The target is a hemerythrin-like domain-containing protein.

Target sequence: MVSGPGLKQVDSHAAIHEAALSEARELNDILTQLLKDEQKEKALEIAYITVEHWETRTLRHAEAEENGLYKDLVEESPELENDVIALTRDHNTMRYFVKKIKETLENEGINDEVLQQFHALVHVDMFHNLEEERILPHH

Starting minibinder sequence: QLLFLAPNATPEQRARLRELYRQENEALSEVYERALAGPMSPEEYADAQLQVERYYARRQEEILQ

Backbone model:
């Protein structure tokens, strides 16, 4: 049997990727409005949901990629080693922001600094994903 | 997709929708991890993702009835 018209691996990763980013942006928009309307109790609830979203949808993927895909890429194509180091650095930057956000939420609650850090996560992840797509196998 | 924020939902409905949102996020992450951990064709990956999305869409509709 010879049939393989399925989606390219890159296309499937990109679709999940865009869905996660779209939801993170929507959560950031909601946080922005709640803070503008001075609804801090609701904003704090949404901030914790946003942290959970990042930890579940993005950082778990990051860990799985580091433990599998990135090692396989370098084994197959040693010239990609510096690219994989850079991709891993992006993941560490996102982990740092999530850690700082959680500390701030616990100690100070939701504020403009937290919202700025949520926006930074979106930008870091967006550029990270474009670079990742550049080096992943295409079919 | 953030149906737990729907203005017409009761507090009980919101709590249930919030839990479904958490569960869906975990299920999508598990599909991704399976695709990375072993040979999964692009078609199998897309089908698994779609199955998760369809399952949770049905659960959300049931809560809001």
């Amino acid at each position: 049997m010879v049939s393989g018209p399925g989606l390219k691996q890159v296309d499937s990763h990109a679709a999940i990727h865009e869905a996660a980013l779209s939801e993170a942006r929507e959560l950031n928009d909601i946080l922005t409005q709640l803070l503008k309307d001075e609804q801090k109790e609701k904003a704090l609830e949404i901030a914790y949901i946003t942290v959970e979203h990042w930890e579940t949808r993005t950082l778990r993927h990051a860990e799985a990629e580091e433990n599998g895909l990135y090692k396989d890429l370098v084994e197959e194509s040693p010239e990609l080693e510096n690219d994989v180091i850079a991709l891993t650095r992006d993941h560490n930057t996102m982990r740092y922001f999530v850690k700082k956000i959680k500390e701030t939420l616990e100690n100070e609650g939701i504020n403009d600094e937290v919202l700025q850090q949520f926006h930074a996560l979106v930008h870091v992840d967006m550029f990270h994903n474009l670079e990742e797509e550049r080096i992943l196998p295409h079919h | 997709q953030l149906l737990f924020l729907a203005p017409n939902a009761t507090p009980e409905q919101r709590a249930r929708l919030r839990e479904l949102y958490r569960q869906e996020n975990e299920a999508l992450s598990e599909v991704y991890e399976r695709a990375l951990a072993g040979p999964m064709s692009p078609e199998e990956y897309a089908d698994a993702q779609l199955q998760v999305e369809r399952y949770y869409a049905r659960r959300q509709e049931e809560i809001l009835q």

All structures and binding outcomes described here are computational predictions, and none has been measured.

## Variant 1: Gln60Met

Gln60, in the binder's second helix, makes no consistent contact with the target. Replacing it with methionine lowers the predicted affinity. Met60 is no more engaged, but the binder shifts, gaining some polar contacts and losing others, including the salt bridge from its Glu33 to target Arg60. The effect appears indirect, and the starting design remains the running best.

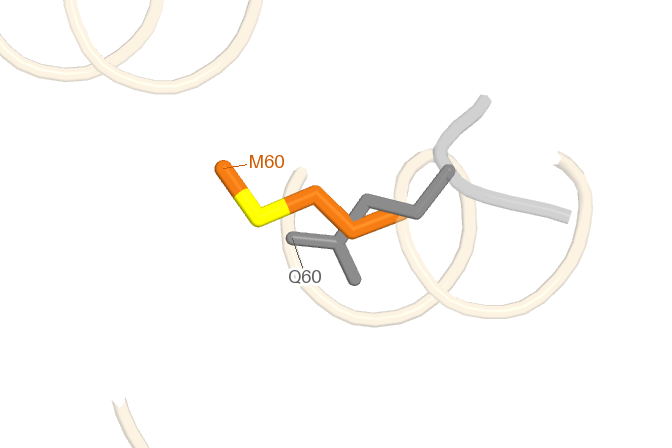
Gln60Met, with the old side chain gray and the new one orange; target residues, blue in these close-ups, are too distant to appear here. Each close-up shows one of several predicted models, with close polar atoms joined by dashes; a bond that most other predictions lack is treated as absent in the text.

## Variant 2: Glu30Gln

Binder Glu30, in the first helix, only grazes target Arg60. The variant with glutamine here is predicted to bind worse and is set aside. Gln30 keeps the same marginal contact, so the likely cost is the loss of a negative charge near the arginine.

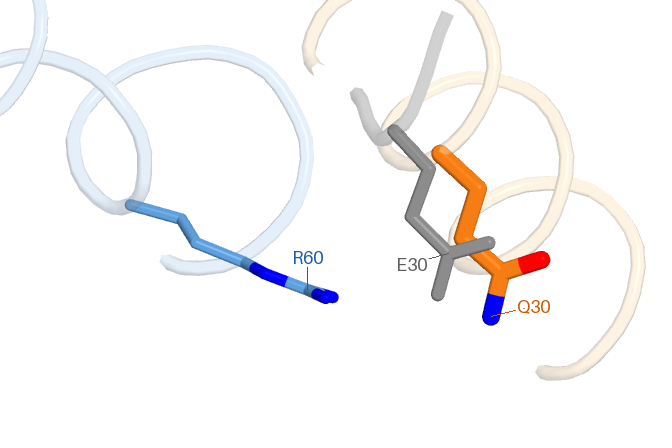
Glu30Gln beside target Arg60.

## Variant 3: Ser29Leu

Ser29, in the binder's first helix, hydrogen-bonds to the backbone of target Thr56 and rests against Arg60. Substituting leucine is predicted to be harmful, and serine stays. The variant has no reliable pose from which to read contacts, but leucine lacks the hydroxyl and may be too bulky to sit so near the target backbone.

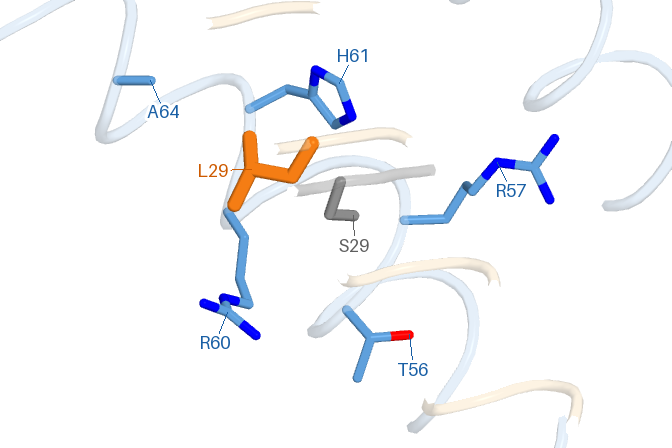
Ser29Leu with target Thr56, Arg57, Arg60, His61 and Ala64.

## Variant 4: Gln1His

Gln1 begins the binder's N-terminal loop and brushes target Glu23. With histidine in its place, predicted affinity is higher, and this variant becomes the running best. His1 lightly touches both Glu23 and Glu26 of the target, while binder Tyr21 gains packing against Glu23. An imidazole, able to donate hydrogen bonds, may suit this acidic patch, although such faint contacts explain little.

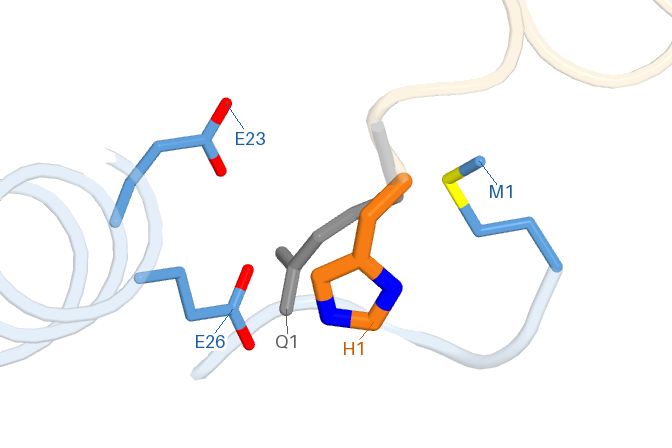
Gln1His with target Met1, Glu23 and Glu26.

## Variant 5: Leu28Phe

Leu28, in the binder's first helix, lies against target Arg57. Phenylalanine here is predicted to bind worse and is not kept. Phe28 still contacts Arg57, but binder Ser29 loses a hydrogen bond to target His61, and binder Glu33 no longer packs against Arg60. The larger ring probably disturbs the seating of the adjoining helix.

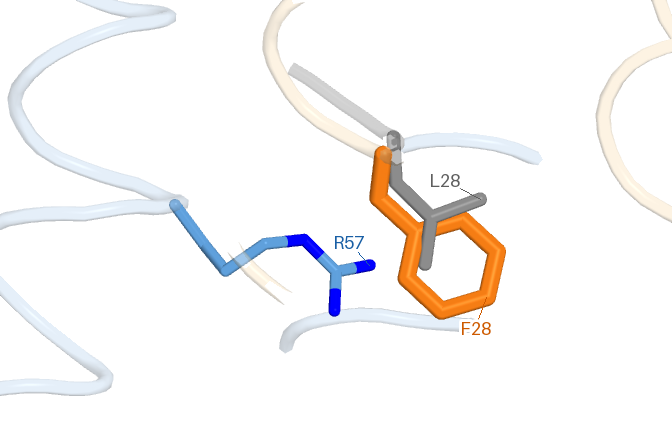
Leu28Phe beside target Arg57.

## Variant 6: Glu30Pro

Here binder Glu30, with its light touch on target Arg60, becomes proline. Predicted affinity is much lower, and the running best is unchanged. Pro30 has no stable contact and the pose moves: the binder's N-terminal loop gains contacts, while Tyr21, Arg22 and Asn25 in its first helix lose packing. Proline removes the charge, as glutamine does, and probably also distorts the helix because it lacks a backbone amide hydrogen.

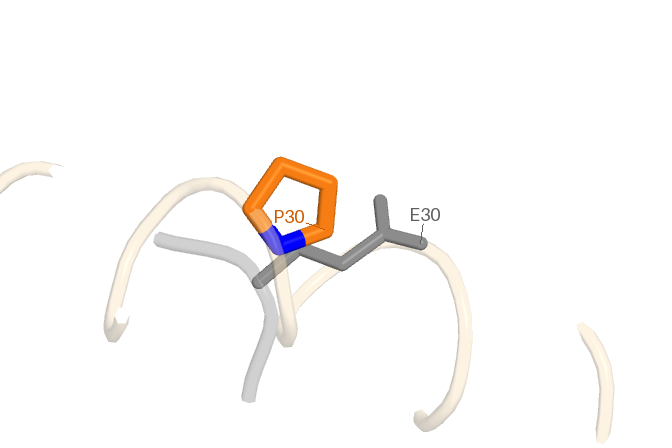
Glu30Pro, with the old binder superposed on the new pose and no target residue near enough to show.

## Variant 7: Glu33Trp

Glu33, in the binder's first helix, packs against target Arg60 and forms a salt bridge with it. A change to tryptophan is predicted to be very harmful and is discarded. The complex cannot be modelled with confidence, though giving up the charge pair is a plausible cause.

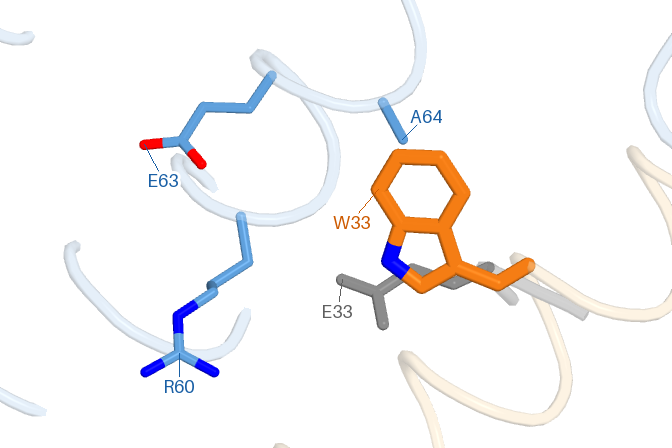
Glu33Trp with target Arg60, Glu63 and Ala64.

## Variant 8: Asn25Asp

Binder Asn25, midway along the first helix, contacts target Thr56 and Arg57 and hydrogen-bonds to the latter. The aspartate variant is predicted to bind worse, so asparagine is retained. The binder adopts a different pose, in which Asp25 merely skims target Phe127. An acid might seem a natural partner for Arg57, but the site may need the neutral amide, which can both donate and accept hydrogen bonds.

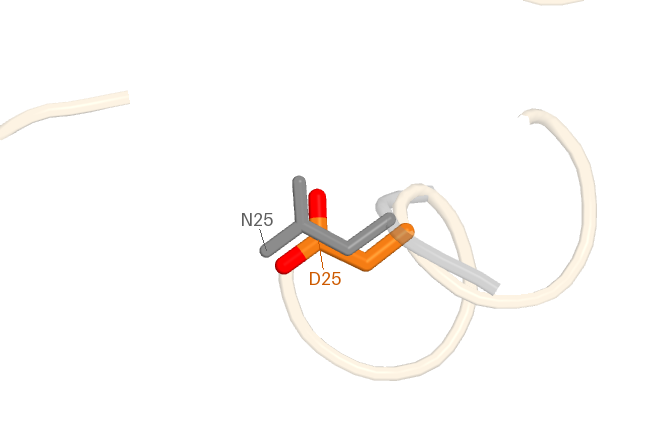
Asn25Asp, with the old binder overlaid on the new pose and no target residue within drawing range.

## Variant 9: Glu24Arg

Glu24, also in the binder's first helix, has no persistent partner on the target. Reversing its charge with arginine is predicted to be helpful, and the substitution joins His1 in the running best. Arg24 forms a salt bridge with target Glu23. This pairing apparently outweighs some lost packing at binder Tyr21 and Asn25, as well as the proximity of like charges: Arg24 is near target Arg57, and binder Glu53 is near target Glu23.

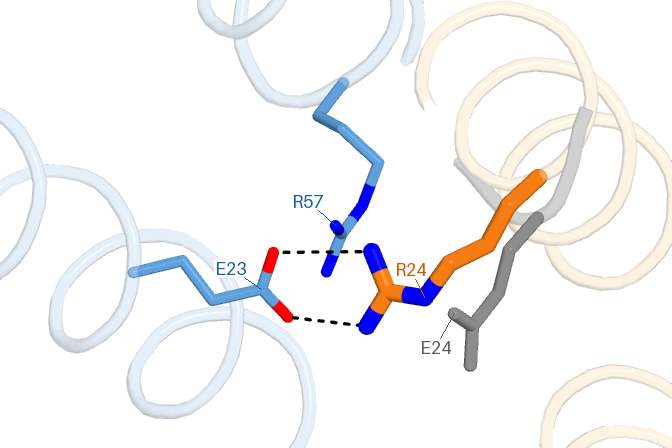
Glu24Arg with target Glu23 and Arg57.

## Variant 10: Arg14Asp

Arg14, early in the binder's first helix, makes a salt bridge with target Glu45. Aspartate at this position gives a far lower predicted affinity and is not carried forward. Asp14 pairs with target Lys42 instead, but salt bridges need not be equivalent. The short acid gives up arginine's reach and is probably repelled by Glu45.

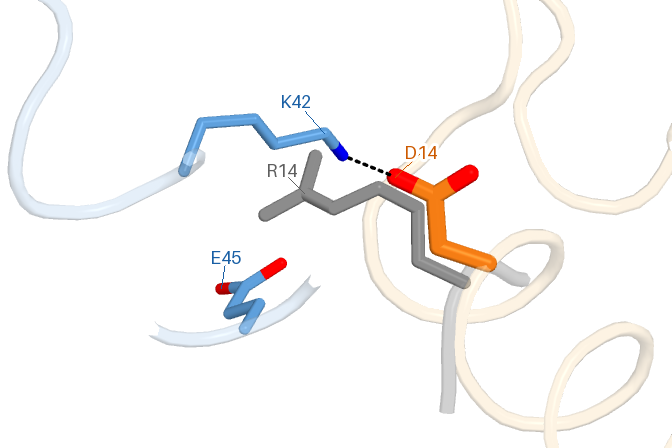
Arg14Asp with target Lys42 and Glu45.

## Variant 11: Glu33Phe

Binder Glu33, the salt-bridge partner of target Arg60, is now replaced by phenylalanine. This variant is predicted to bind much worse, and glutamate stays. The ring packs against target Arg60 and Ala64, but the charge pair is gone, and binder Ser29 loses its contacts with Arg60 and His61. Nonpolar packing seems a poor exchange for these interactions.

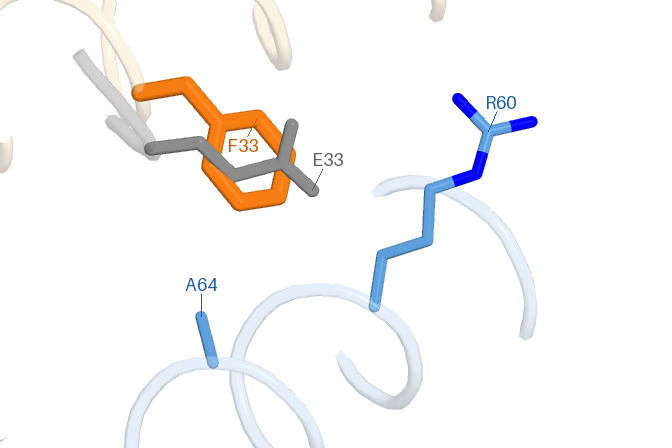
Glu33Phe with target Arg60 and Ala64.

## Variant 12: Glu33Tyr

Tyrosine is next substituted for binder Glu33, which both touches and ion-pairs with target Arg60. Predicted affinity falls sharply, leaving the running best as it is. Tyr33 lies against target Arg60 and Ala64, binder Ser29 loses the same contacts as with phenylalanine, and binder Asn25 loses its hydrogen bond to Arg57. Together, the aromatic variants suggest that this site needs a negative charge, less bulk, or both.

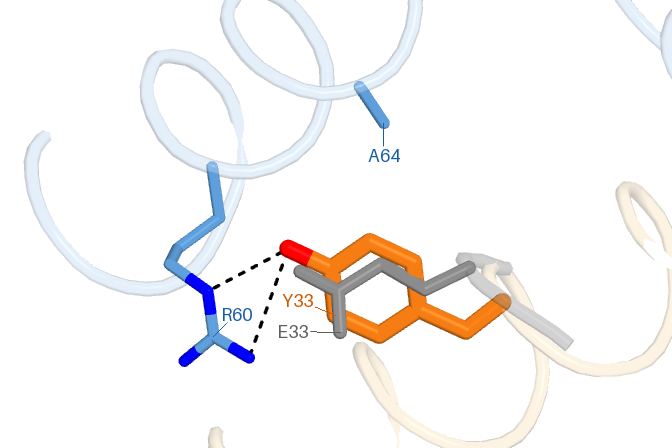
Glu33Tyr with target Arg60 and Ala64.

## Variant 13: Tyr21Phe

Tyr21, in the binder's first helix, hydrogen-bonds to target Glu23 and His53 and packs against Ile49. Removing its hydroxyl by substituting phenylalanine raises the predicted affinity, and the variant becomes the running best. Phe21 packs against Ile49 and His53, while binder Tyr32 loses a hydrogen bond to target His13. The ring seems to be what matters here; the hydroxyl's bonds may not repay the cost of shedding water, especially with binder Arg24 already serving Glu23.

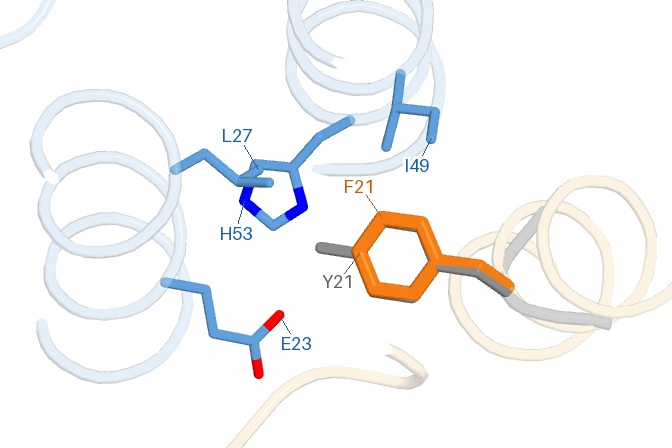
Tyr21Phe with target Glu23, Leu27, Ile49 and His53.

## Variant 14: Pro42Ala

Pro42, at the start of the binder's second helix, rests on target Gly6. Alanine is predicted to be harmless but brings no gain, so proline remains. Ala42 only brushes target Gly6 and Ser12, while binder Asn25 gains hydrogen bonds to target His53 and Thr56. Either the proline contact contributes little or these changes offset each other.

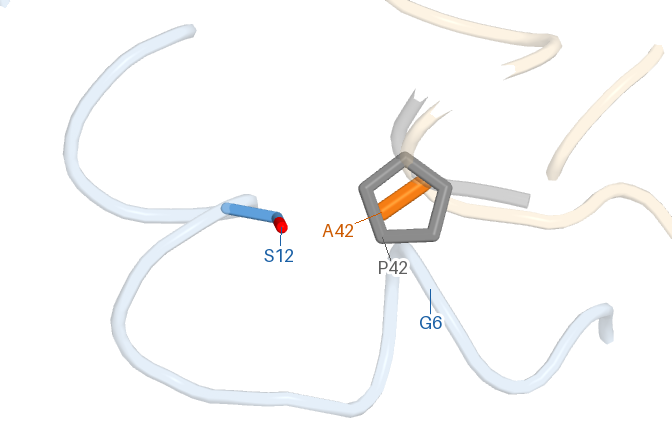
Pro42Ala with target Gly6 and Ser12.

## Variant 15: Arg22Lys

Binder Arg22, in the first helix, packs against target Glu52 and forms a salt bridge with it. With lysine, predicted affinity is essentially unchanged, and the running best keeps arginine. Lys22 makes only glancing contact with target Glu52 and Thr56. Elsewhere, binder Leu2 gains packing on target Glu26, and binder Tyr32, Ala35 and Leu36 lose theirs on Leu7. Retaining a positive charge near Glu52 may be sufficient.

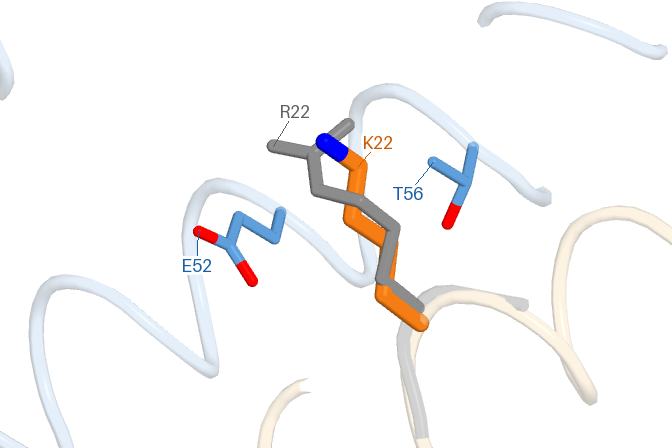
Arg22Lys with target Glu52 and Thr56.

## Variant 16: Leu2Phe

In the running best, Leu2 of the binder's N-terminal loop scarcely reaches target Glu26. The phenylalanine variant is predicted to bind better and is adopted. Phe2 packs against target Glu26, Leu27 and Ile30, suggesting that the larger ring covers a partly hydrophobic patch that leucine no longer fills.

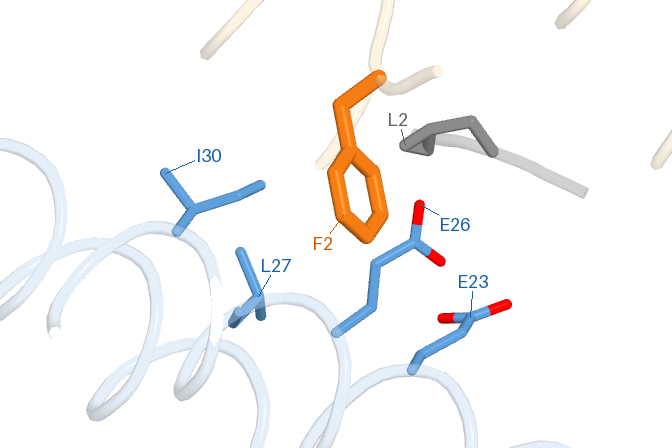
Leu2Phe with target Glu23, Glu26, Leu27 and Ile30, the old binder superposed on the new pose.

## The final design

The best design overall combines Gln1His, Leu2Phe, Tyr21Phe and Glu24Arg. It is predicted to bind far better than the starting design, and its interface is modelled with confidence.

Final sequence: HFLFLAPNATPEQRARLRELFRQRNEALSEVYERALAGPMSPEEYADAQLQVERYYARRQEEILQ

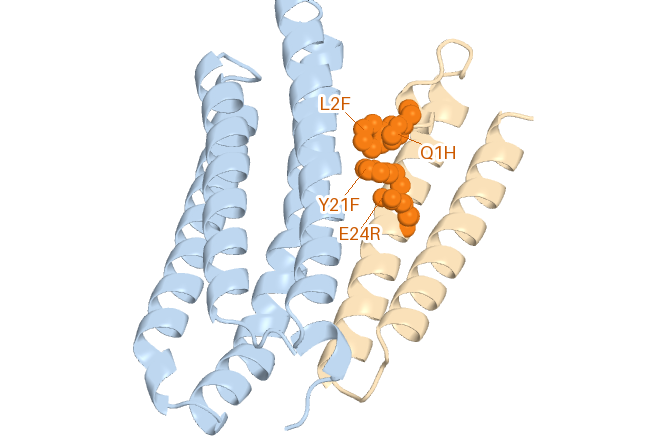
The final complex, with the target pale blue, the binder pale orange and the substituted side chains as orange spheres.

## What the predictions favor

The binder's first helix carries most of the modelled interface, assisted by the N-terminal loop. The predictions favor nonpolar rings at binder positions 2 and 21, against target Leu27 and Ile30 and target Ile49 and His53, respectively. Histidine suits position 1, where it hydrogen-bonds to target Glu26 in the final model.

The favored charges complement the target. Binder Arg14 and Arg24 meet target Glu45 and Glu23, and either arginine or lysine serves at position 22, near Glu52. Binder Glu30 and Glu33 both pair with target Arg60 in the final model. Between these groups, the predictions prefer the compact, neutral Asn25 and Ser29, with leucine at 28, along target Thr56 to His61. Binder Tyr32 and Leu36 also pack against the target around Leu7 and Glu65, but their importance is untested.

The predictions argue against aromatics at binder positions 28 and 33, leucine at 29, aspartate at 14 or 25, and glutamine or proline at 30. Even away from the interface, methionine at binder position 60 is disfavored, whereas position 42 tolerates alanine.